Interviewer: The target is the bacterial cell division ATP-binding protein FtsE: MIILRNVIKAYGSGKQALSGVTLTVPNEDFVFLVGGNGAGKSTLLKLLIRQEVATSGVIMVAGHDLKTLPDRRVPAFRQQLGVVFQDIRLFPQQTVEENVAFSLRVAGMDRRVGARDLVAEAMDLVGMSGYARRFPHQLSGGEQQRAAIARAIVRSPTLLLADEPTASLPPDVSWQIIELLGAINRRGVTVIVATHDRDVVNRMRRRVVELDAGMVTRDDRFGRFGTTASEQGVFKAQGAEWGEGGLTLPGVQGPNA

The starting minibinder is: MLYEIYEEHEGKRYRLVIDTDKRLVRVYDENGRKLTSSEKEPVKAIIQKLMEYGVTNYMLDLD

Backbone model:
């Protein structure tokens, strides 16, 4: 459960990166966080992982009030989180299997009975079972991102935060990564994806939270990128309407999604 | 085990040593000098780099 109430974040320059954000993300929700550059997406994610501290307001993450969480307890808090970034960082001298196992080692879980099974399960979930002994230079960008996702989930986090996880990937690979995040969510993980990739957002038809100038301007349960009823979602798109040309999923998004 | 990664910030290079037995990260500049907590901007860049490698749960061992 993530709760933000009137969250403001100002930096020393006086600039408000967030100008009063109120938002609730229930357990097991899947949310696209959208908005242009400077809208506050990265700042919001940094607040959720306590990399930054809010200027004012309330932030509750997984039962912790982040404003009052002592610095010495932040490492233990973050251990419940998986985080994925646009920049894919794997140890180049370690195999895929070893990179995934690193997350268990960092947590002190690598010598437990079943640790190898956890690594194998995470790799299977991301479609990398056959790549255990490969090194990062032997992988495509999409395969490297799958390995990084496996590393982020191998400890079974309750919350996965992805900051532009597909920004450096081709469209078909980007879709595969987003589908993978959806599969992780269906296993009970709360997922937040900060992205500007209109096509994947429109295609997934999941909850869309839009930021603009540090404020939530839209929060749609089955939203589209920039296409809400109150926006130009179907604006004069010269012949490519919202539900046309690339969005083939809306008709099947019943309770089954 | 010890893992080693590098970060560059404003033209300066830092060596990060991740010690999974002691659960901490040691940081050295190009001259082998241990980084101090007063060096706020390099510290922020280093924390970001560590998170990109999946190290979200260790403290920096700074002077």
């Amino acid at each position: 459960m993530i709760i933000l109430r009137n969250v403001i974040k100002a930096y020393g320059s006086g600039k408000q990166a967030l100008s009063g954000v109120t938002l609730t993300v229930p357990n097991e929700d899947f949310v696209f966080l959208v908005g242009g550059n400077g809208a506050g997406k990265s700042t919001l994610l940094k607040l959720l992982i306590r990399q930054e501290v809010a200027t004012s307001g309330v932030i509750m993450v997984a039962g912790h009030d982040l404003k009052t969480l002592p610095d010495r307890r932040v490492p233990a808090f973050r251990q419940q989180l998986g985080v994925v970034f646009q920049d894919i960082r794997l140890f180049p001298q370690q195999t895929v299997e070893e990179n995934v196992a690193f997350s268990l080692r960092v947590a002190g879980m690598d010598r437990r009975v079943g640790a190898r099974d956890l690594v194998a399960e995470a790799m299977d979930l991301v479609g990398m079972s056959g790549y255990a002994r490969r090194f990062p230079h032997q992988l495509s960008g999409g395969e490297q991102q799958r390995a990084a996702i496996a590393r982020a989930i191998v400890r079974s986090p309750t919350l996965l935060l992805a900051d532009e996880p597909t920004a450096s990937l081709p469209p078909d690979v980007s879709w595969q990564i987003i589908e993978l995040l959806g599969a992780i969510n269906r296993r009970g993980v709360t997922v937040i994806v900060a992205t500007h990739d209109r096509d994947v957002v429109n295609r997934m038809r999941r909850r869309v939270v839009e930021l603009d100038a540090g404020m939530v301007t839209r929060d749609d349960r089955f939203g589209r990128f920039g296409t809400t009823a109150s926006e130009q979602g179907v604006f004069k798109a010269q012949g490519a309407e919202w539900g046309e040309g690339g969005l083939t999923l809306p008709g099947v998004q019943g309770p089954n999604a | 085990m010890l893992y080693e990664i590098y970060e560059e910030h404003e033209g300066k290079r830092y060596r990060l040593v991740i010690d999974t037995d002691k659960r901490l990260v040691r940081v050295y500049d190009e001259n082998g000098r241990k980084l101090t907590s007063s060096e706020k901007e390099p510290v922020k860049a280093i924390i970001q780099k560590l998170m990109e490698y999946g190290v979200t749960n260790y403290m920096l061992d700074l002077d």

All structures and binding effects here are computational predictions, not experimental measurements.

Is binding enhanced by tryptophan in place of the binder's Met51, with histidine in place of Glu52?

Designer: No, predicted binding is diminished. On the binder's helix, Trp51 keeps methionine's contacts with target Ile49, Gln51 and Arg78 but loses Phe85. His52 trades a salt bridge with target Arg89 for a hydrogen bond to Asp87. Either mutation could be responsible, and the starting design remains the running best.

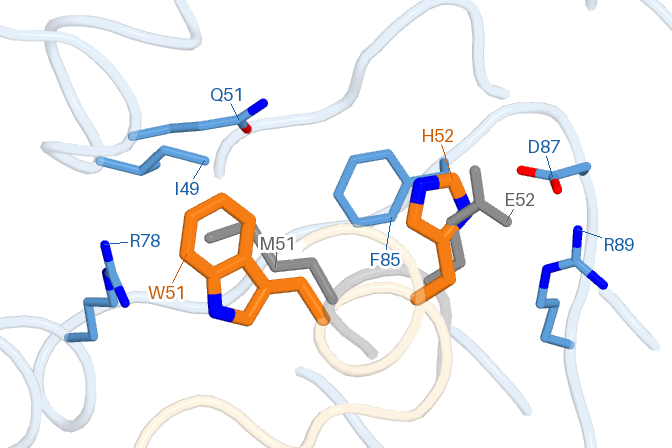
Tryptophan in place of Met51 and histidine in place of Glu52 near target Ile49, Phe85 and Arg89, with old side chains gray, new ones orange and target residues blue. Dashes in these pictures mark polar contacts in a single prediction; only those that persist from model to model count as bonds in the text.

Interviewer: Does serine in place of Thr56, with aspartate in place of Tyr58, tighten or loosen the modelled complex?

Designer: It tightens it. In this binder loop, Thr56 hydrogen-bonds to target Arg78 through its backbone, whereas serine uses its side chain and also touches target Pro75. Asp58 rests against that proline too, giving up tyrosine's contacts with target Val106. Their effects can't be separated, and both enter the running best.

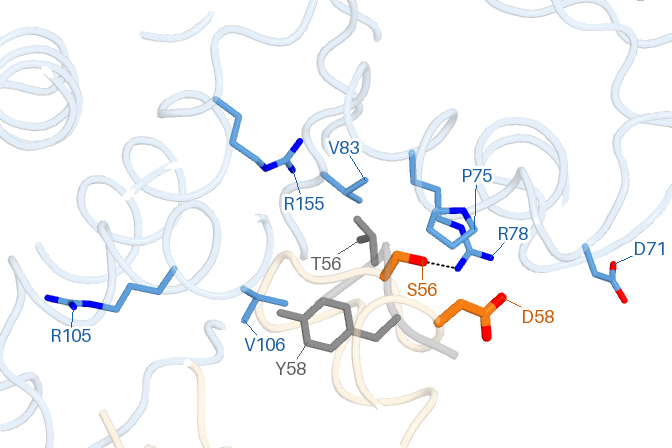
Serine in place of Thr56 and aspartate in place of Tyr58, near target Pro75, Arg78 and Val106.

Interviewer: How does lysine in place of Arg23 affect affinity?

Designer: It has no discernible predicted effect. Arginine, on the binder's third strand, hydrogen-bonds to the backbone of target Val106 and Ala107, while lysine only grazes that stretch. Those bonds seem to add little, but Arg23 stays.

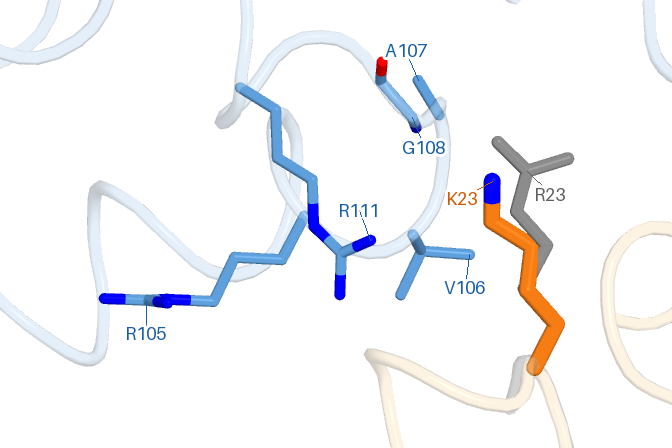
Lysine in place of Arg23, near target Val106 and Ala107.

Interviewer: Is binding enhanced by methionine in place of Asp21?

Designer: No, it is predicted to weaken. This loop position keeps its backbone hydrogen bond to target Arg111 but loses the salt bridge. That attraction probably outweighs any repulsion from the target's nearby Asp110, and the binder keeps its aspartate.

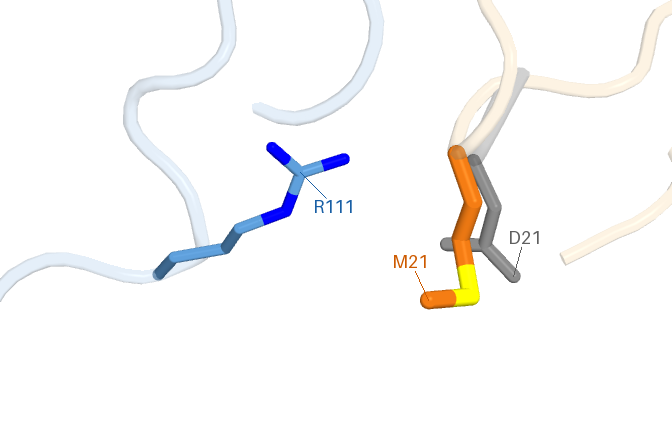
Methionine in place of Asp21, beside target Arg111.

Interviewer: Does methionine in place of Tyr53 tighten or loosen the complex?

Designer: It loosens the modelled complex. From the helix, tyrosine lies against target Arg89, Leu90 and Phe91. Methionine loses Leu90, though it adds packing against target Arg151. A flexible chain may fill this site less well than an aromatic ring, so tyrosine stays.

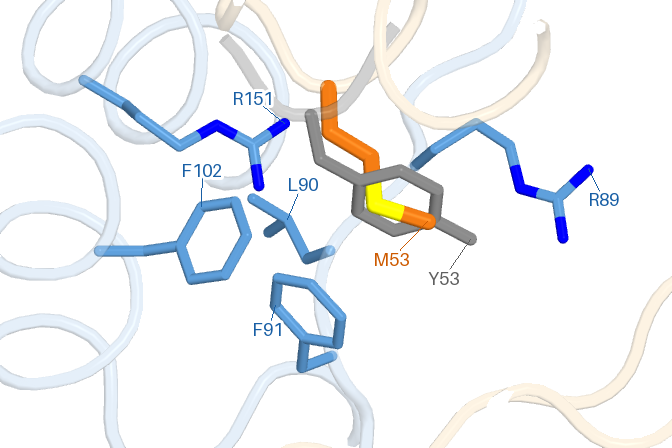
Methionine in place of Tyr53, near target Arg89, Leu90, Phe91 and Arg151.

Interviewer: What does tyrosine in place of Gly54 do to affinity?

Designer: Predicted affinity decreases. The loop glycine only brushes the target, while tyrosine reaches its Arg89 and Phe91. However, binder Glu52 loses its salt bridge to that arginine, and binder Met51 leaves target Arg78. The added bulk seems to disturb its neighbours, and glycine is retained.

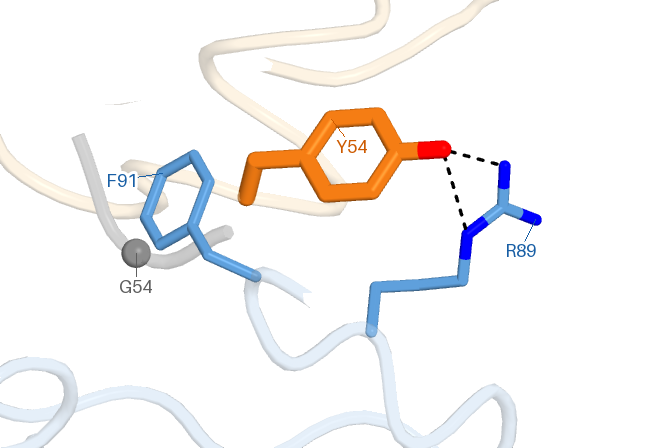
Tyrosine in place of Gly54 near target Arg89 and Phe91, with the old binder laid onto the new pose.

Interviewer: Is binding enhanced by tyrosine in place of Thr20, with methionine in place of Glu52?

Designer: No, predicted binding is greatly diminished. In the running best, Thr20 sits against target Phe102 and Arg105, and Glu52 against target Phe85 and Arg89. The mutant can't be placed reliably, so there are no new contacts to explain the drop.

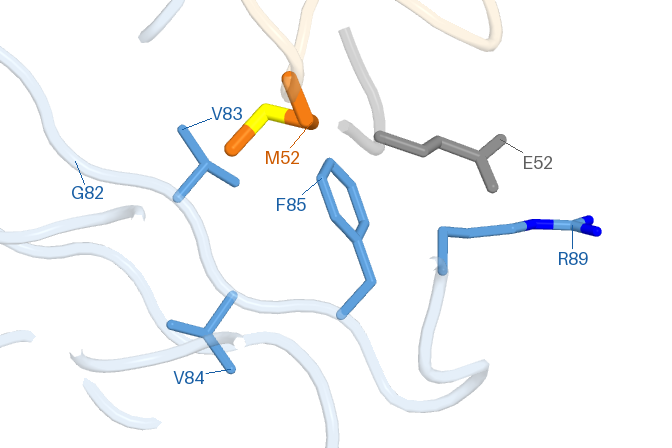
Methionine in place of Glu52 near target Phe85 and Arg89, with the mutant laid onto the earlier design's pose.

Interviewer: In the model, does asparagine in place of Tyr3 tighten or loosen the complex?

Designer: It loosens it severely. This first-strand tyrosine touches target Phe91, Gln94, Glu98, Phe102 and Arg105, hydrogen-bonding to Arg105 and the Glu98 backbone. With asparagine, the binder's position becomes uncertain. A small polar group presumably can't replace a ring that offers both broad packing and a hydroxyl.

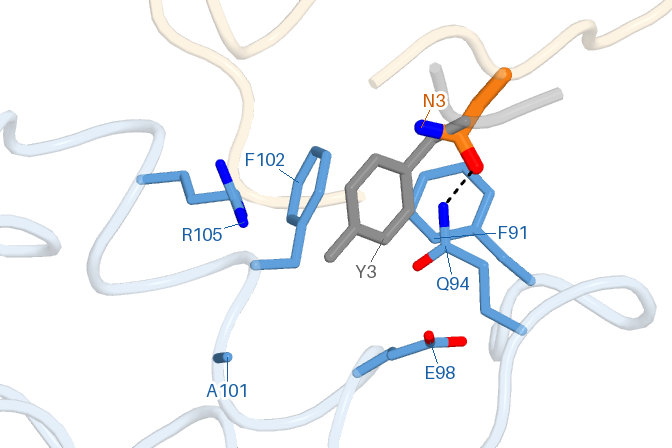
Asparagine in place of Tyr3, near target Phe91, Glu98, Phe102 and Arg105.

Interviewer: Evaluate the effect of leucine in place of Met51.

Designer: Computed affinity is about the same. Leucine keeps methionine's packing against target Arg78 and adds Gln51, suggesting that either aliphatic chain suits this helix position. The running best is unchanged.

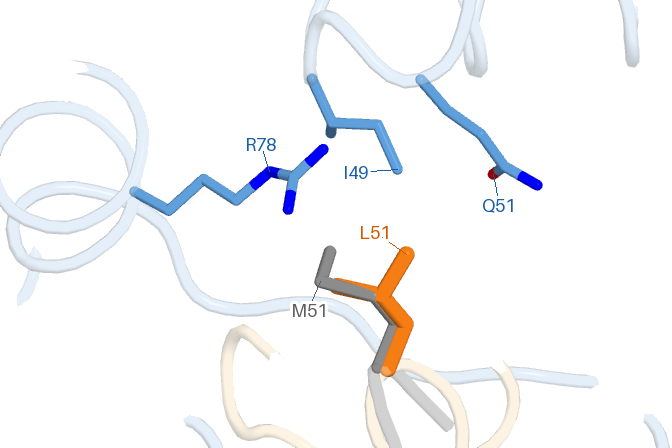
Leucine in place of Met51, near target Ile49, Gln51 and Arg78.

Interviewer: Is binding enhanced by tryptophan in place of Tyr53?

Designer: No, it is essentially unaltered in the prediction. Of tyrosine's contacts, tryptophan keeps only target Arg89, and binder Glu52 loses its salt bridge. Meanwhile, binder Ile18 meets target Phe91, and the backbone of binder Tyr6 hydrogen-bonds to target Arg89. These gains and the retained aromatic bulk may compensate, but Tyr53 stays.

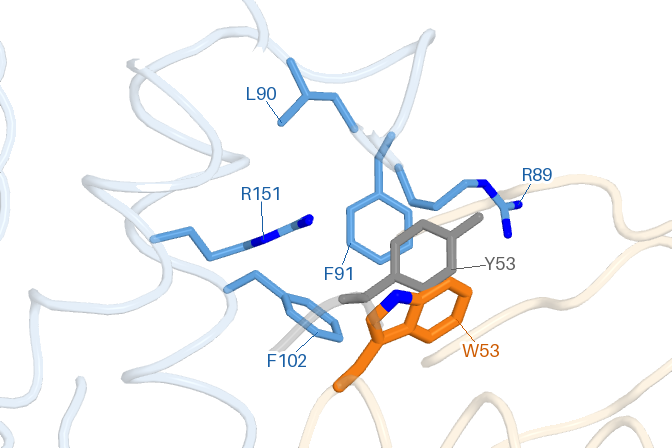
Tryptophan in place of Tyr53, near target Arg89, Leu90 and Phe91.

Interviewer: Does arginine in place of Tyr3, with lysine in place of Arg23, tighten or loosen the complex?

Designer: The modelled complex is far looser, with no trustworthy arrangement. Lys23 alone makes little difference, which points to Arg3. It removes the ring lying against target Phe91 and Phe102, and may bring positive charge near target Arg105. Neither mutation is kept.

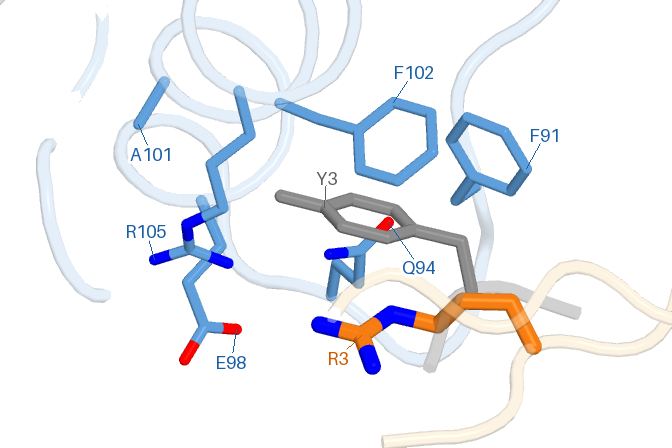
Arginine in place of Tyr3, near target Phe91, Phe102 and Arg105.

Interviewer: What happens to affinity with arginine in place of Tyr3 and tyrosine in place of Asp21?

Designer: Predicted affinity falls sharply, and the pair is dropped. The mutant's contacts are too uncertain to read, but it lacks both the Tyr3 ring and the charge that pairs with target Arg111. Both losses may contribute.

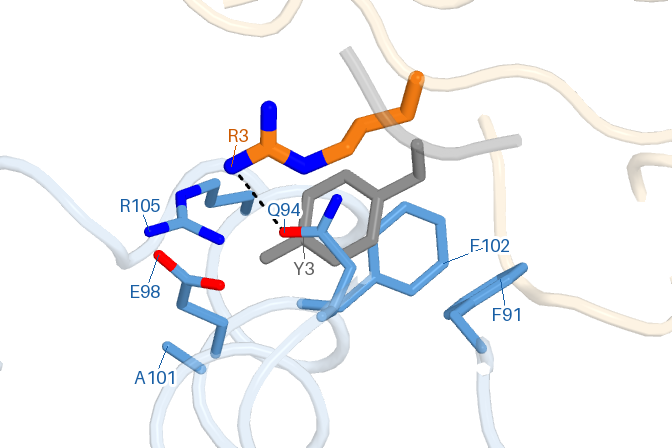
Arginine in place of Tyr3, near target Gln94, Glu98 and Phe102.

Interviewer: Is binding enhanced by aspartate in place of Thr20, with isoleucine in place of Tyr53?

Designer: No, it is expected to be much weaker, and no dependable pose emerges. Aspartate would put a charge where threonine touches target Phe102, while isoleucine removes the ring beside target Leu90 and Phe91. Either could be costly, and neither is carried forward.

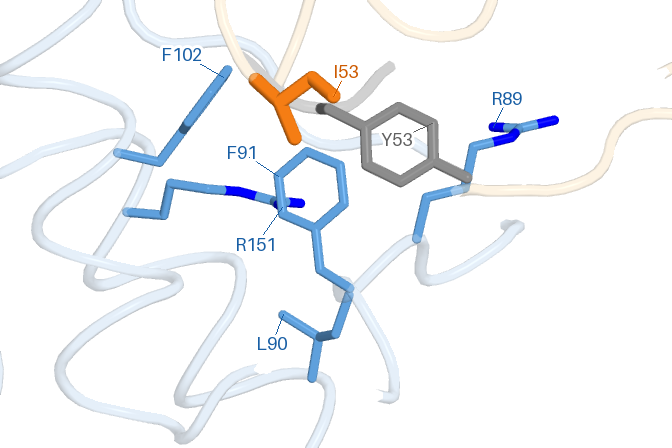
Isoleucine in place of Tyr53, near target Leu90, Phe91 and Phe102.

Interviewer: Does proline in place of Asn57 tighten or loosen the modelled complex?

Designer: It tightens it. Asparagine hydrogen-bonds to target Arg78, which proline hardly reaches, so the local contacts don't explain the gain. Elsewhere, binder Thr20 meets target Val106 and binder Tyr53 meets target Phe102, though binder Ile5 leaves target Pro92. Proline may stiffen the loop in a useful shape, and it joins the running best.

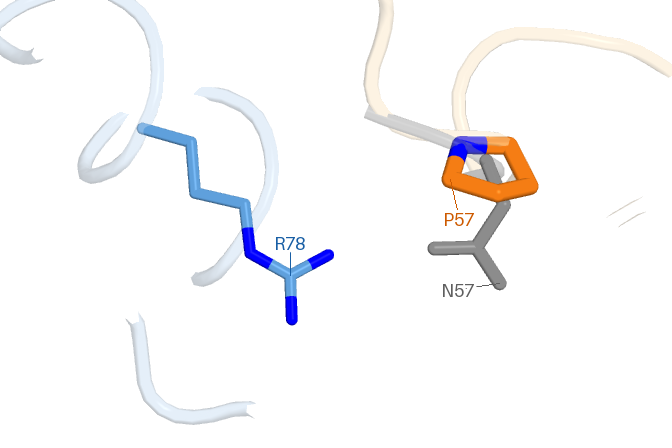
Proline in place of Asn57, beside target Arg78.

Interviewer: Evaluate aspartate in place of Tyr3, with threonine in place of Glu52.

Designer: Computed affinity decreases greatly. Asp3 makes only a hydrogen bond to target Gln94, losing all of tyrosine's packing. Thr52 keeps the backbone hydrogen bond to target Arg151 but loses Phe85 and Arg89. Both shorter side chains probably leave too much surface uncovered, and the running best stands.

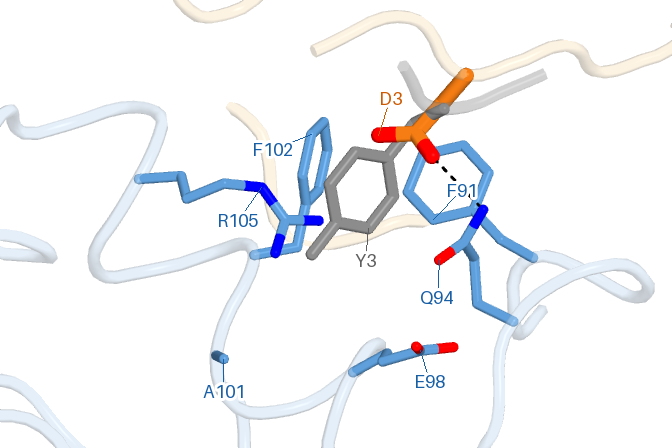
Aspartate in place of Tyr3, near target Phe91, Gln94 and Phe102.

Interviewer: Is binding enhanced by histidine in place of Glu52, with glutamate in place of Met59?

Designer: Yes, predicted binding is enhanced, and both are kept. His52 preserves the packing against target Phe85 and Arg89 without the salt bridge. In the loop, Glu59 still touches target Pro75 and Val106, loses Ala107, and gains a hydrogen bond to Gln79 and a salt bridge with Arg155. Those polar links plausibly help, although neither mutation appears alone.

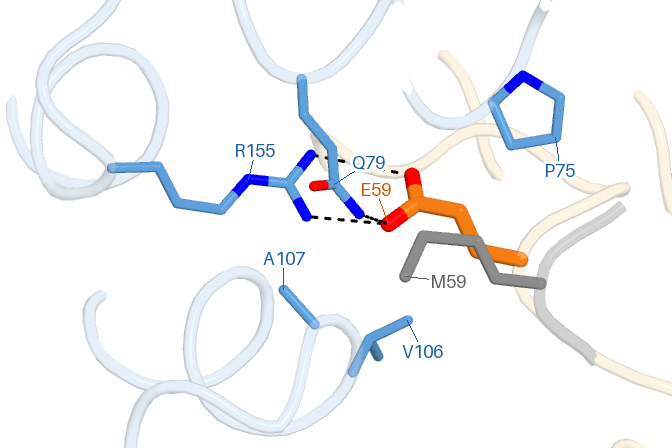
Glutamate in place of Met59, near target Pro75, Gln79, Val106 and Arg155.

Interviewer: Which design is best overall?

Designer: The one carrying His52, Ser56, Pro57, Asp58 and Glu59. It has a confidently modelled interface and is predicted to bind far better than the start. Its sequence is: MLYEIYEEHEGKRYRLVIDTDKRLVRVYDENGRKLTSSEKEPVKAIIQKLMHYGVSPDELDLD

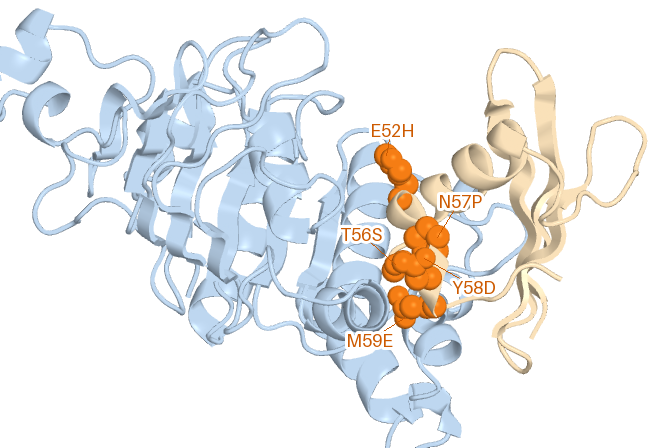
The whole final complex, with the target pale blue, the binder pale orange and side chains that differ from the start as orange spheres.

Interviewer: What does this target want from a binder?

Designer: The predictions favor covering target Phe91 and Phe102 with aromatic residues, tyrosine at binder position 3 and tyrosine at 53, supported by the binder's Ile5, Ile18, Thr20 and Val55. Tryptophan is tolerated at 53, as are leucine at 51 and lysine at 23. At 52, glutamate or histidine can reach target Phe85 and Arg89.

Around that core, they favor acidic side chains facing arginines: binder Asp21 with target Arg111, and binder Glu59 with target Arg155. The loop beside target Pro75 and Arg78 does best with serine, proline and aspartate at 56 to 58, though only proline's benefit is isolated. They argue against replacing Tyr3 with small polar or charged residues, losing the ring at 53, removing the charge at 21, or putting a bulky side chain at 54.